The target was large ribosomal subunit protein bL21c.

Target sequence: MLYAIIEASGKQLWIEPGFFYDLNRIEANPGDSIFFERVLLVKNNEEILVGNPCLSRVKVEATVLRHLRAKKVLVYKMKPKKGTRLKQGHRQDLTRIMINSIHINNKVVTK

Starting nanobody (VHH) sequence: QVQLQESGGGLVQPGGSLRLSCAASGTISSLYSAGWYRQAPGKERELVASINWPDQTDYAESVEGRFTISRDNVKNTLYLQMNSLKPEDTAMYYCRDFATNSWGQGTQVTVSS

Co-folded model of the target and the binder:
């Protein structure tokens, strides 16, 4: 099992190669490769590397897929009552990424 | 390493369809996470579609609803079904394996008005 825990935008994220993740907007173009360098932990099968607080020789490569806004959430669960409606829209600017690989000592770790 | 070979490009009229294929071969080839890029003359290469391990897909806005990415894990082949083609879809199309950062040589798609 291969995964890492990274810190991005002040939050900790559990990530695996080959998965999509929606993060707060990242200033990069769709199709670009980016690296997350604040890596707190890596699990590589039976081996676990834990940072203090970060693993200096570990980085995570990702590809920016696209920018999007979170779907507007209309809270109409309470709307069944007549004459009373509460509409709350919340949309956050997001960037969808795909995790390409985890690099340890500048070498790609494969599963 | 993985080697990628695109095919299925060609000349097509607007409104037509094409299906691109990208065959993966080599010591280890899975197209675990993969995508299609395109590059029109004089423009930067852009990501068109991607697919990940649990078969979730993502599309550029310009092609959503018209293009479909898919994968056959038995044949180690990535596909791009392109419907309702427009002249602006004319480009060299490239297959990419994200895990190995490998690219194919490309296949030309030309949509003539």
């Amino acid at each position: 099992m291969l995964y890492a825990i990274i810190e991005a935008s002040g939050k900790q994220l559990w990530i695996e190669p080959g998965f999509f993740y929606d993060l707060n907007r990242i200033e990069a173009n769709p199709g670009d490769s980016i690296f997350f360098e604040r890596v707190l932990l890596v699990k590589n099968n039976e081996e676990i590397l834990v940072g203090n607080p970060c693993l200096s020789r570990v980085k995570v490569e990702a590809t920016v897929l696209r920018h999007l806004r979170a779907k507007k959430v209309l809270v109409y669960k309470m709307k069944p009552k007549k004459g009373t409606r509460l509409k709350q829209g919340h949309r956050q600017d997001l960037t969808r990424i795909m995790i390409n690989s985890i690099h340890i000592n500048n070498k790609v770790v494969t599963k | 390493q993985v080697q990628l070979q695109e095919s299925g490009g060609g000349l097509v009229q607007p409104g037509g369809s094409l299906r691109l294929s990208c065959a993966a071969s080599g010591t280890i080839s899975s197209l675990y996470s993969a995508g299609w890029y395109r590059q029109a003359p004089g423009k930067e290469r852009e990501l068109v579609a991607s697919i990940n391990w649990p078969d979730q897909t993502d599309y550029a806005e310009s092609v959503e609803g018209r293009f479909t990415i898919s994968r056959d894990n038995v044949k180690n082949t990535l596909y791009l079904q392109m419907n309702s083609l427009k002249p602006e879809d004319t480009a060299m199309y490239y297959c990419r394996d994200f895990a190995t950062n490998s690219w194919g040589q490309g296949t030309q798609v030309t949509v003539s008005s």

All structures and outcomes described here were predicted by computer, and none was checked by experiment.

The first variant carried Asp58→Leu in the binder's CDR2. The aspartate had rested against Phe20, Leu65 and Arg66 of the target and formed salt bridges with target Arg66 and Arg96. The variant ranked far worse than the starting design, which remained the running best. It could not be placed on the target with confidence. Leucine is close to aspartate in size and branching but has no charge, so the likely cost was leaving the target's arginines without their acidic partner.

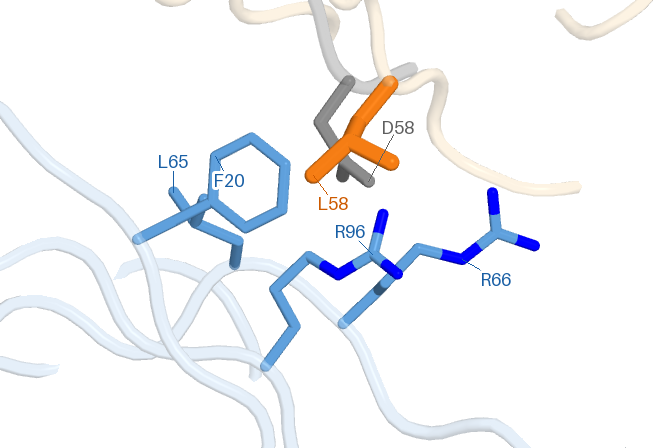
Asp58→Leu, with the old side chain in gray, the new one in orange and target Phe20, Leu65, Arg66 and Arg96 in blue. Throughout, dashed lines are the polar contacts of just the one model drawn; the discussion ignores those that don't recur across predictions.

Ser50→Arg replaced a small CDR2 residue that only grazed target Phe20, Leu65 and Met98. This variant ranked far worse, and no reliable binding geometry emerged. A light contact need not mean spare room: arginine probably brought too much bulk, along with a charge that would be costly to bury against these nonpolar side chains.

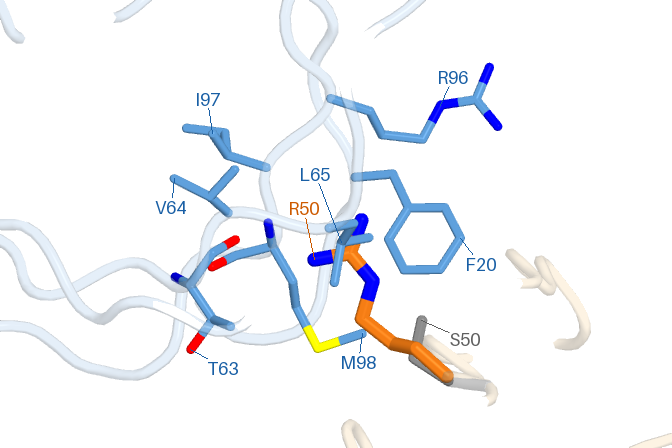
Ser50→Arg, laid onto the earlier design's pose, among target residues including Phe20, Leu65, Arg96 and Met98.

The next variant combined Ser50→Asn with Thr57→Asn, both in CDR2. Ser50 lay at the edge of contact with target Phe20, Leu65 and Met98, and Thr57 just reached Phe20. Together the edits ranked far worse, leaving the binder's position uncertain. Larger polar groups may have been hard to accommodate by this hydrophobic patch, although neither edit was tested alone.

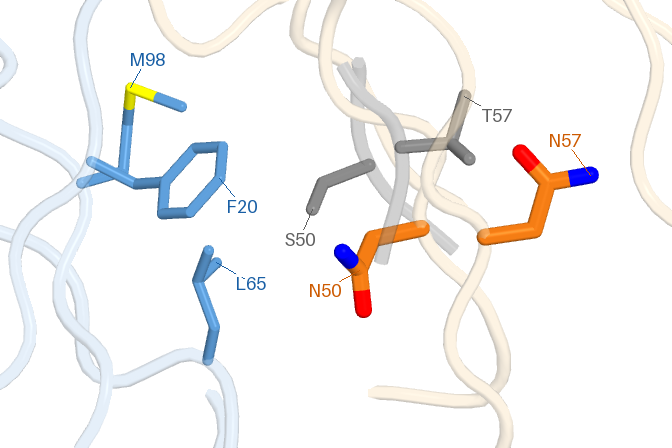
Ser50→Asn and Thr57→Asn beside target Phe20, Leu65 and Met98.

In CDR1, Tyr32→Trp enlarged an aromatic residue that lay against target Gly18. The ranking was essentially unchanged, and the edit was not kept. The tryptophan leaned on target Lys111 instead, apparently trading one contact for another of similar worth.

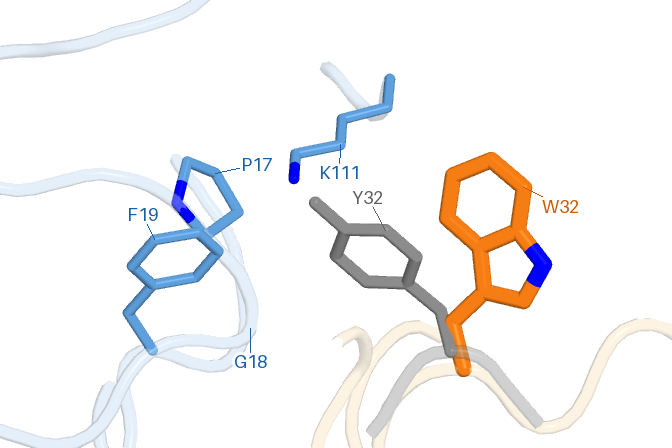
Tyr32→Trp with target Pro17, Gly18, Phe19 and Lys111.

Gln56→Leu put a hydrocarbon side chain in place of a CDR2 glutamine that touched the ring of target Phe20. The result ranked far worse than the running best and gave no dependable model of the complex. Leucine often suits an aromatic neighbour, so the original contact did not explain the loss. Possibly this position needed a polar tip that could stay in water.

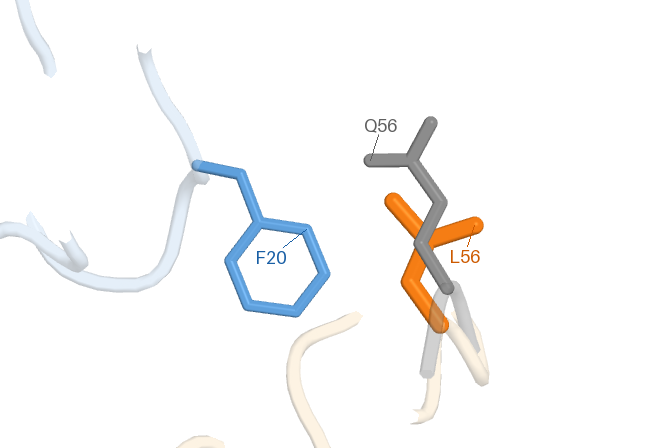
Gln56→Leu next to target Phe20.

Asn52, also in CDR2, sat against the same target phenylalanine. With Asn52→His the design ranked far worse, and its placement became doubtful. An imidazole ring is bulkier than an amide and presents its hydrogen-bonding atoms differently, which may have disturbed a close fit between the loop and the target's strand.

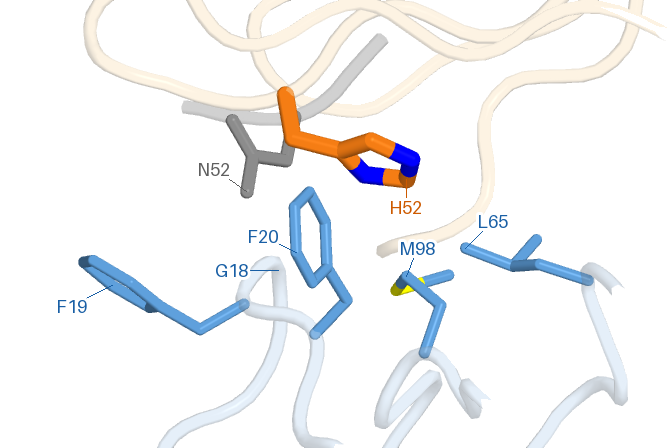
Asn52→His with target Gly18, Phe19, Phe20, Leu65 and Met98.

Tyr32→Phe and Asp58→Asn were then made together. One removed the hydroxyl from the CDR1 ring beside target Gly18, and the other neutralized the CDR2 carboxylate paired with target Arg66 and Arg96. The pair ranked far worse, with no convincing arrangement of the two proteins. Asparagine keeps the shape of aspartate but cannot form a salt bridge, so lost charge was a plausible cause, though a contribution from Tyr32→Phe could not be excluded.

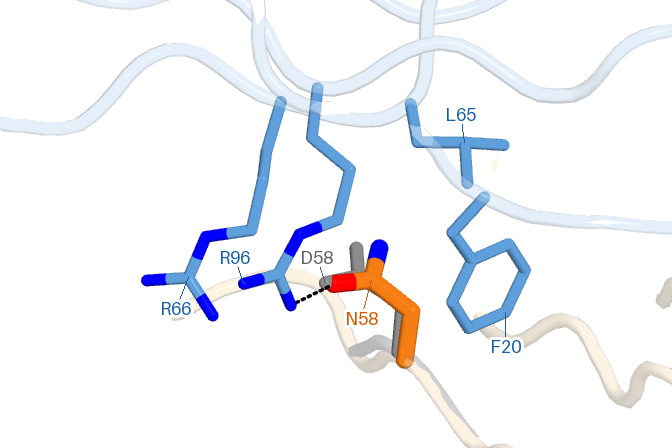
Asp58→Asn facing target Phe20, Leu65, Arg66 and Arg96.

Ile51→Leu exchanged one isomer for another at a CDR2 position that only brushed target Met98. It ranked far worse, and the complex was too uncertain to interpret. So faint a contact could hardly account for this. The β-branched isoleucine may have helped to support the loop from within the nanobody.

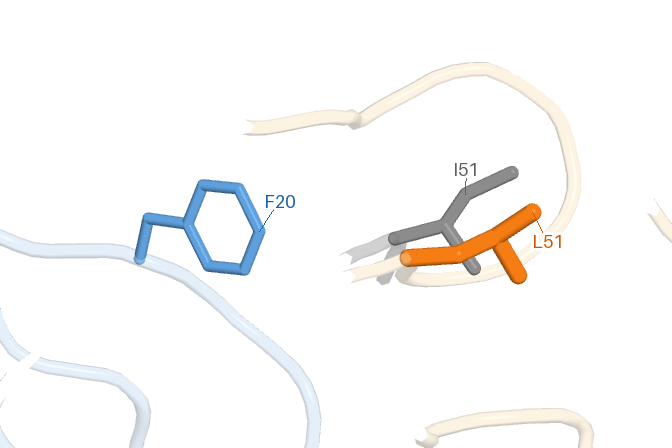
Ile51→Leu, shown with target Phe20.

Asp58→Glu lengthened by one methylene the CDR2 acid that bridged to target Arg66 and Arg96 and lay against Phe20 and Leu65. Although the charge was preserved, the variant ranked far worse and lacked a well-defined binding mode. Charge alone therefore seemed insufficient: the site probably also required the short reach of aspartate.

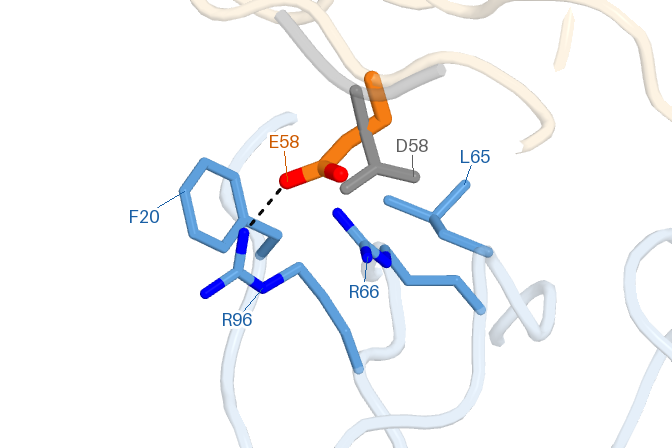
Asp58→Glu among target Phe20, Leu65, Arg66 and Arg96.

Another CDR2 variant joined Ile51→Tyr to Tyr59→Phe. The old residues had made only glancing contact with the target, at Met98 and Arg66 respectively. A far worse ranking followed, and the starting design stayed in place. No new contacts could be assigned reliably. A large ring at position 51 might have distorted the loop's support, but the effects of the two edits could not be separated.

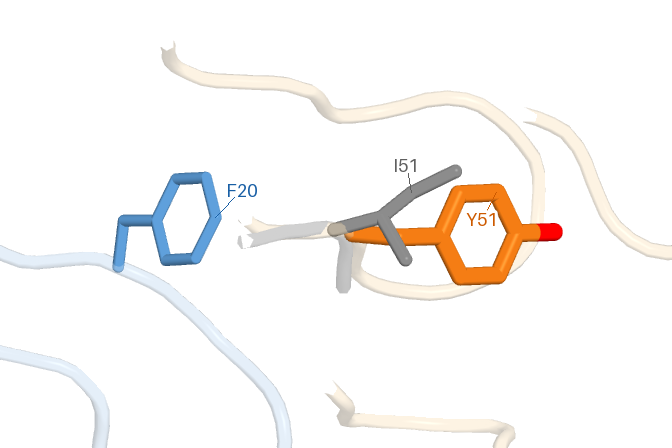
Ile51→Tyr, shown with target Phe20.

Gln56→Glu turned the CDR2 amide beside target Phe20 into a carboxylate of nearly the same shape. This variant ranked better and became the running best. Glu56 still lay against Phe20. Elsewhere, binder Trp53 gained a backbone-to-backbone hydrogen bond with target Gly18, while binder Tyr32 ceased to pack against that glycine. Unlike leucine, glutamate preserved the length and polar end of glutamine. Its charge may also have suited a target surface bearing arginines, though it formed no salt bridge.

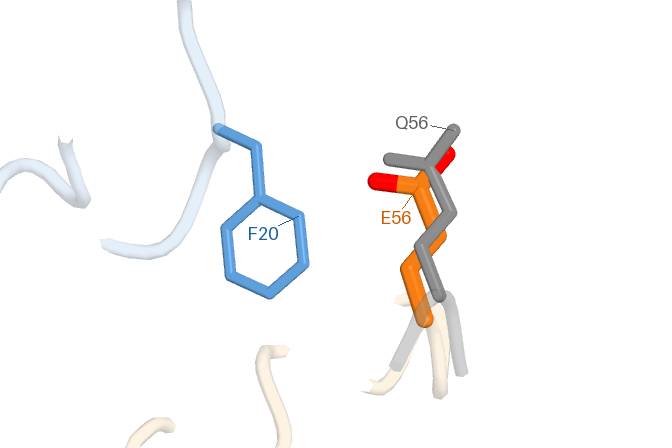
Gln56→Glu next to target Phe20.

On this new background, Ala99→Leu enlarged a CDR3 residue that skimmed target Asn100, Ser101 and Val108. The design ranked far worse and could no longer be positioned with any assurance. The likely difficulty was steric, with a branched side chain occupying a place suited to a methyl group.

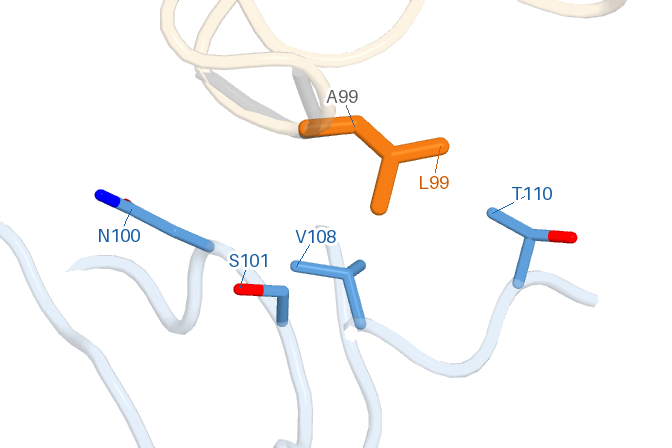
Ala99→Leu, laid onto the earlier design's pose, with target Asn100, Ser101, Val108 and Thr110.

Ser29→Asp in CDR1 was paired with Pro54→Asn in CDR2. The serine had no consistent contact with the target, whereas the proline rested on target Phe19. The combination ranked better, and both edits were carried forward with Glu56. Asp29 likewise found no stable partner, and Asn54 stayed on Phe19, but binder Asn52 now reached target Met98 and binder Trp53 reached target Lys111. Removing proline's backbone constraint may have let CDR2 settle more closely, although the gain could not be assigned to either edit.

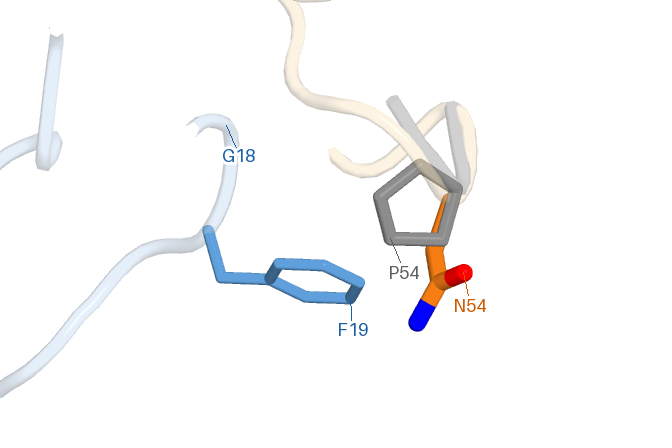
Pro54→Asn beside target Gly18 and Phe19.

The next variant altered CDR2 with Trp53→Glu and Asp58→Phe. The tryptophan had touched target Phe19 and Lys111 while its backbone bonded to Gly18, and the aspartate had held the salt bridges to target Arg66 and Arg96. Against the running best it ranked far worse, yielding no trustworthy complex. Loss of the aspartate was a likely cause, as in earlier variants, but exchanging the broad indole for an acid may have added to the damage.

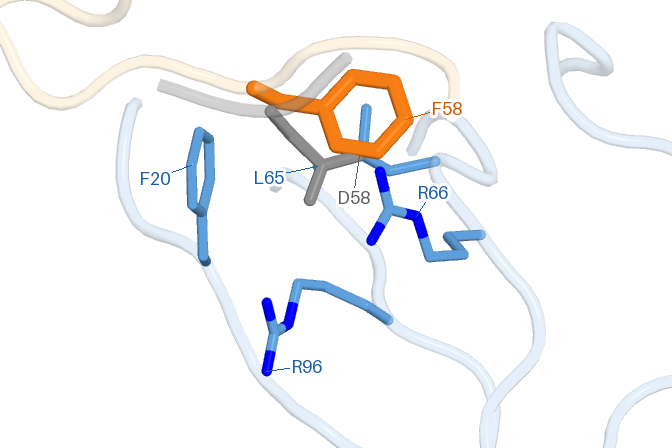
Asp58→Phe with target Phe20, Leu65, Arg66 and Arg96.

Asn52→Tyr in CDR2 was combined with Arg96→Ile in the binder's CDR3. Asn52 had lain against target Phe20 and Met98, and the binder's own Arg96 had made a hydrogen bond to target Ser33 and a salt bridge to target Glu61. These edits ranked far worse, and the binder's orientation was unresolved. Tyrosine may have crowded position 52, as suspected for histidine, while isoleucine could not reproduce the arginine's polar interactions. Either might have been enough.

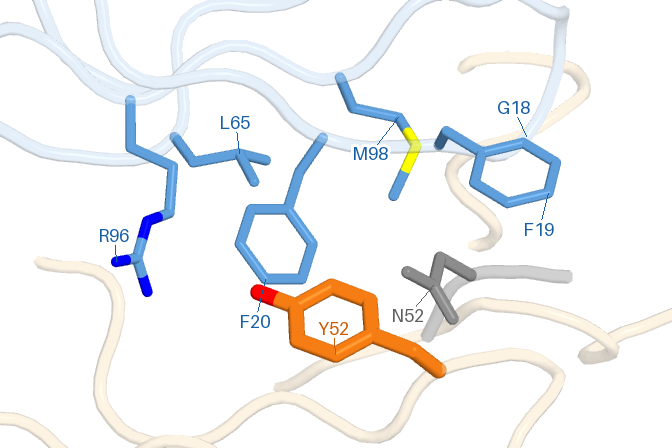
Asn52→Tyr among target Gly18, Phe19, Phe20, Leu65, Arg96 and Met98.

Ala99→Leu was tried again, now in the presence of Asp29 and Asn54. As before, the CDR3 alanine lightly touched target Asn100, Ser101 and Val108. The variant ranked worse and was set aside. This time the leucine could be located, against target Pro17, and binder Arg96 lost its hydrogen bond to target Ser33. Accommodating the larger residue probably shifted CDR3, so that a new nonpolar contact came at the expense of an existing polar one.

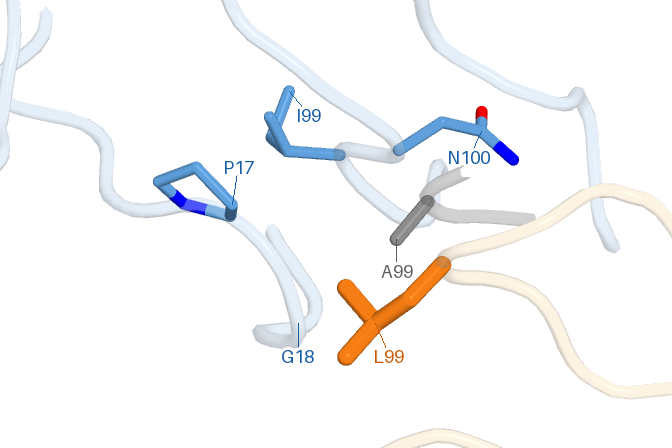
Ala99→Leu with target Pro17, Gly18, Ile99 and Asn100.

Trp53→Arg replaced the CDR2 aromatic residue that contacted target Phe19 and Lys111 and shared a backbone hydrogen bond with Gly18. The edit ranked better and entered the running best. Arginine retained that bond, packed against Gly18 and Phe19, and added a hydrogen bond to the backbone of target Pro17. Its flexible stem and donor-rich tip probably suited a site offering both a ring and accessible backbone.

Contacts also shifted farther away. Binder Asp58 gained packing against target Arg96 and lost it against Leu65, which binder Phe98 now touched. Binder Arg96 bonded to the backbone of target Gly31, while framework Tyr37 lost its hydrogen bond to that glycine and framework Leu47 its packing there. The benefit may thus have been spread across the interface.

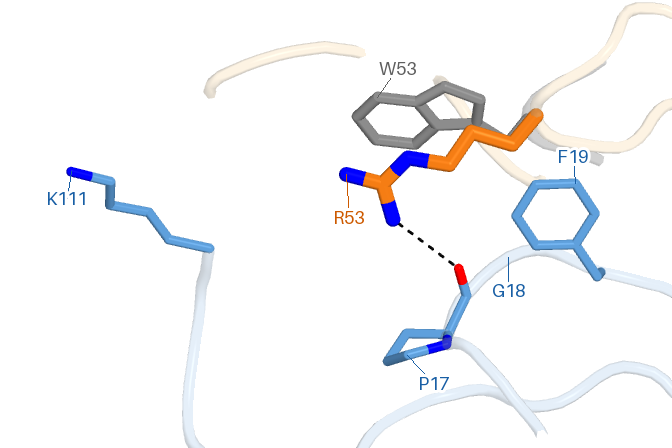
Trp53→Arg with target Pro17, Gly18, Phe19 and Lys111.

Tyr32→Leu removed the CDR1 ring, which by then only grazed target Gly18. The variant ranked worse and was not retained. Leucine made no lasting target contact. Binder Arg53 lost its bond to target Pro17 and lay near the like charge of target Lys111, binder Asp58 lost its packing against target Arg96, and binder Arg96 lost its bond to target Gly31, although binder Phe98 gained contact with target Asn100. Since tryptophan had been tolerated earlier, an aromatic residue here may have helped to position the neighbouring loop.

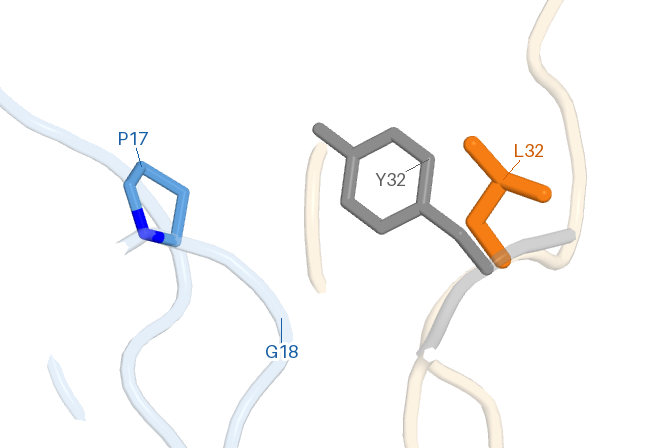
Tyr32→Leu near target Pro17 and Gly18.

The best design overall carried Ser29→Asp, Trp53→Arg, Pro54→Asn and Gln56→Glu. It ranked far better than the starting nanobody, and its interface was predicted with confidence.

Final sequence: QVQLQESGGGLVQPGGSLRLSCAASGTIDSLYSAGWYRQAPGKERELVASINRNDETDYAESVEGRFTISRDNVKNTLYLQMNSLKPEDTAMYYCRDFATNSWGQGTQVTVSS

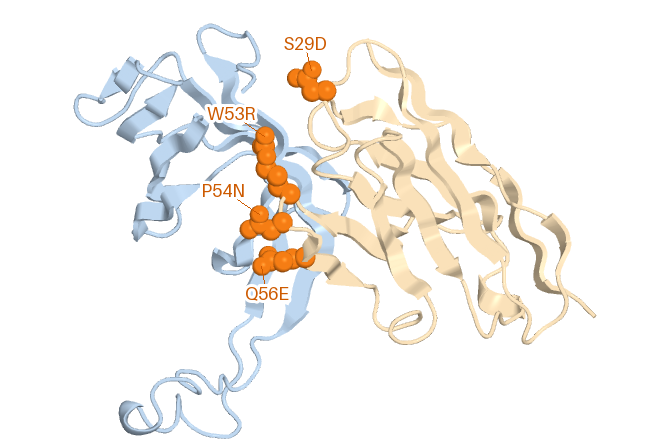
The whole final complex, with the target in pale blue, the binder in pale orange and the side chains that differ from the start as orange spheres.

For this target, the predictions favored a binder that fitted closely over the strand residues Phe19, Phe20, Leu65 and Met98 while satisfying the charges and backbone groups around them. CDR2 carried much of that interface. The clearest preference was for aspartate at binder position 58, opposite target Arg66 and Arg96, where even glutamate was a poor substitute. Compact polar residues, Ser50 and Asn52, suited the approach to target Phe20. At position 53, arginine was preferred to tryptophan along target Pro17 to Phe19, and at position 56 glutamate was preferred to glutamine. Asn54, on target Phe19, was supported only as a pair with Asp29.

Outside CDR2, the favored design covered target Met98 and Leu65 with binder Ser33 and Leu47 respectively. In CDR3, Phe98 lay across target Thr63, Leu65 and Met98, while binder Arg96 and Asn101 made hydrogen bonds to target Gly31 and Ser33 respectively. None of these binder residues was edited alone, so their requirements remained less certain. The predictions weighed against added bulk at binder positions 50, 52 and 99, against leucine at 32 or 56, and against replacing Ile51 or Asp58. Several of these residues scarcely met the target, and slight contact was a poor guide to whether a position could safely be changed.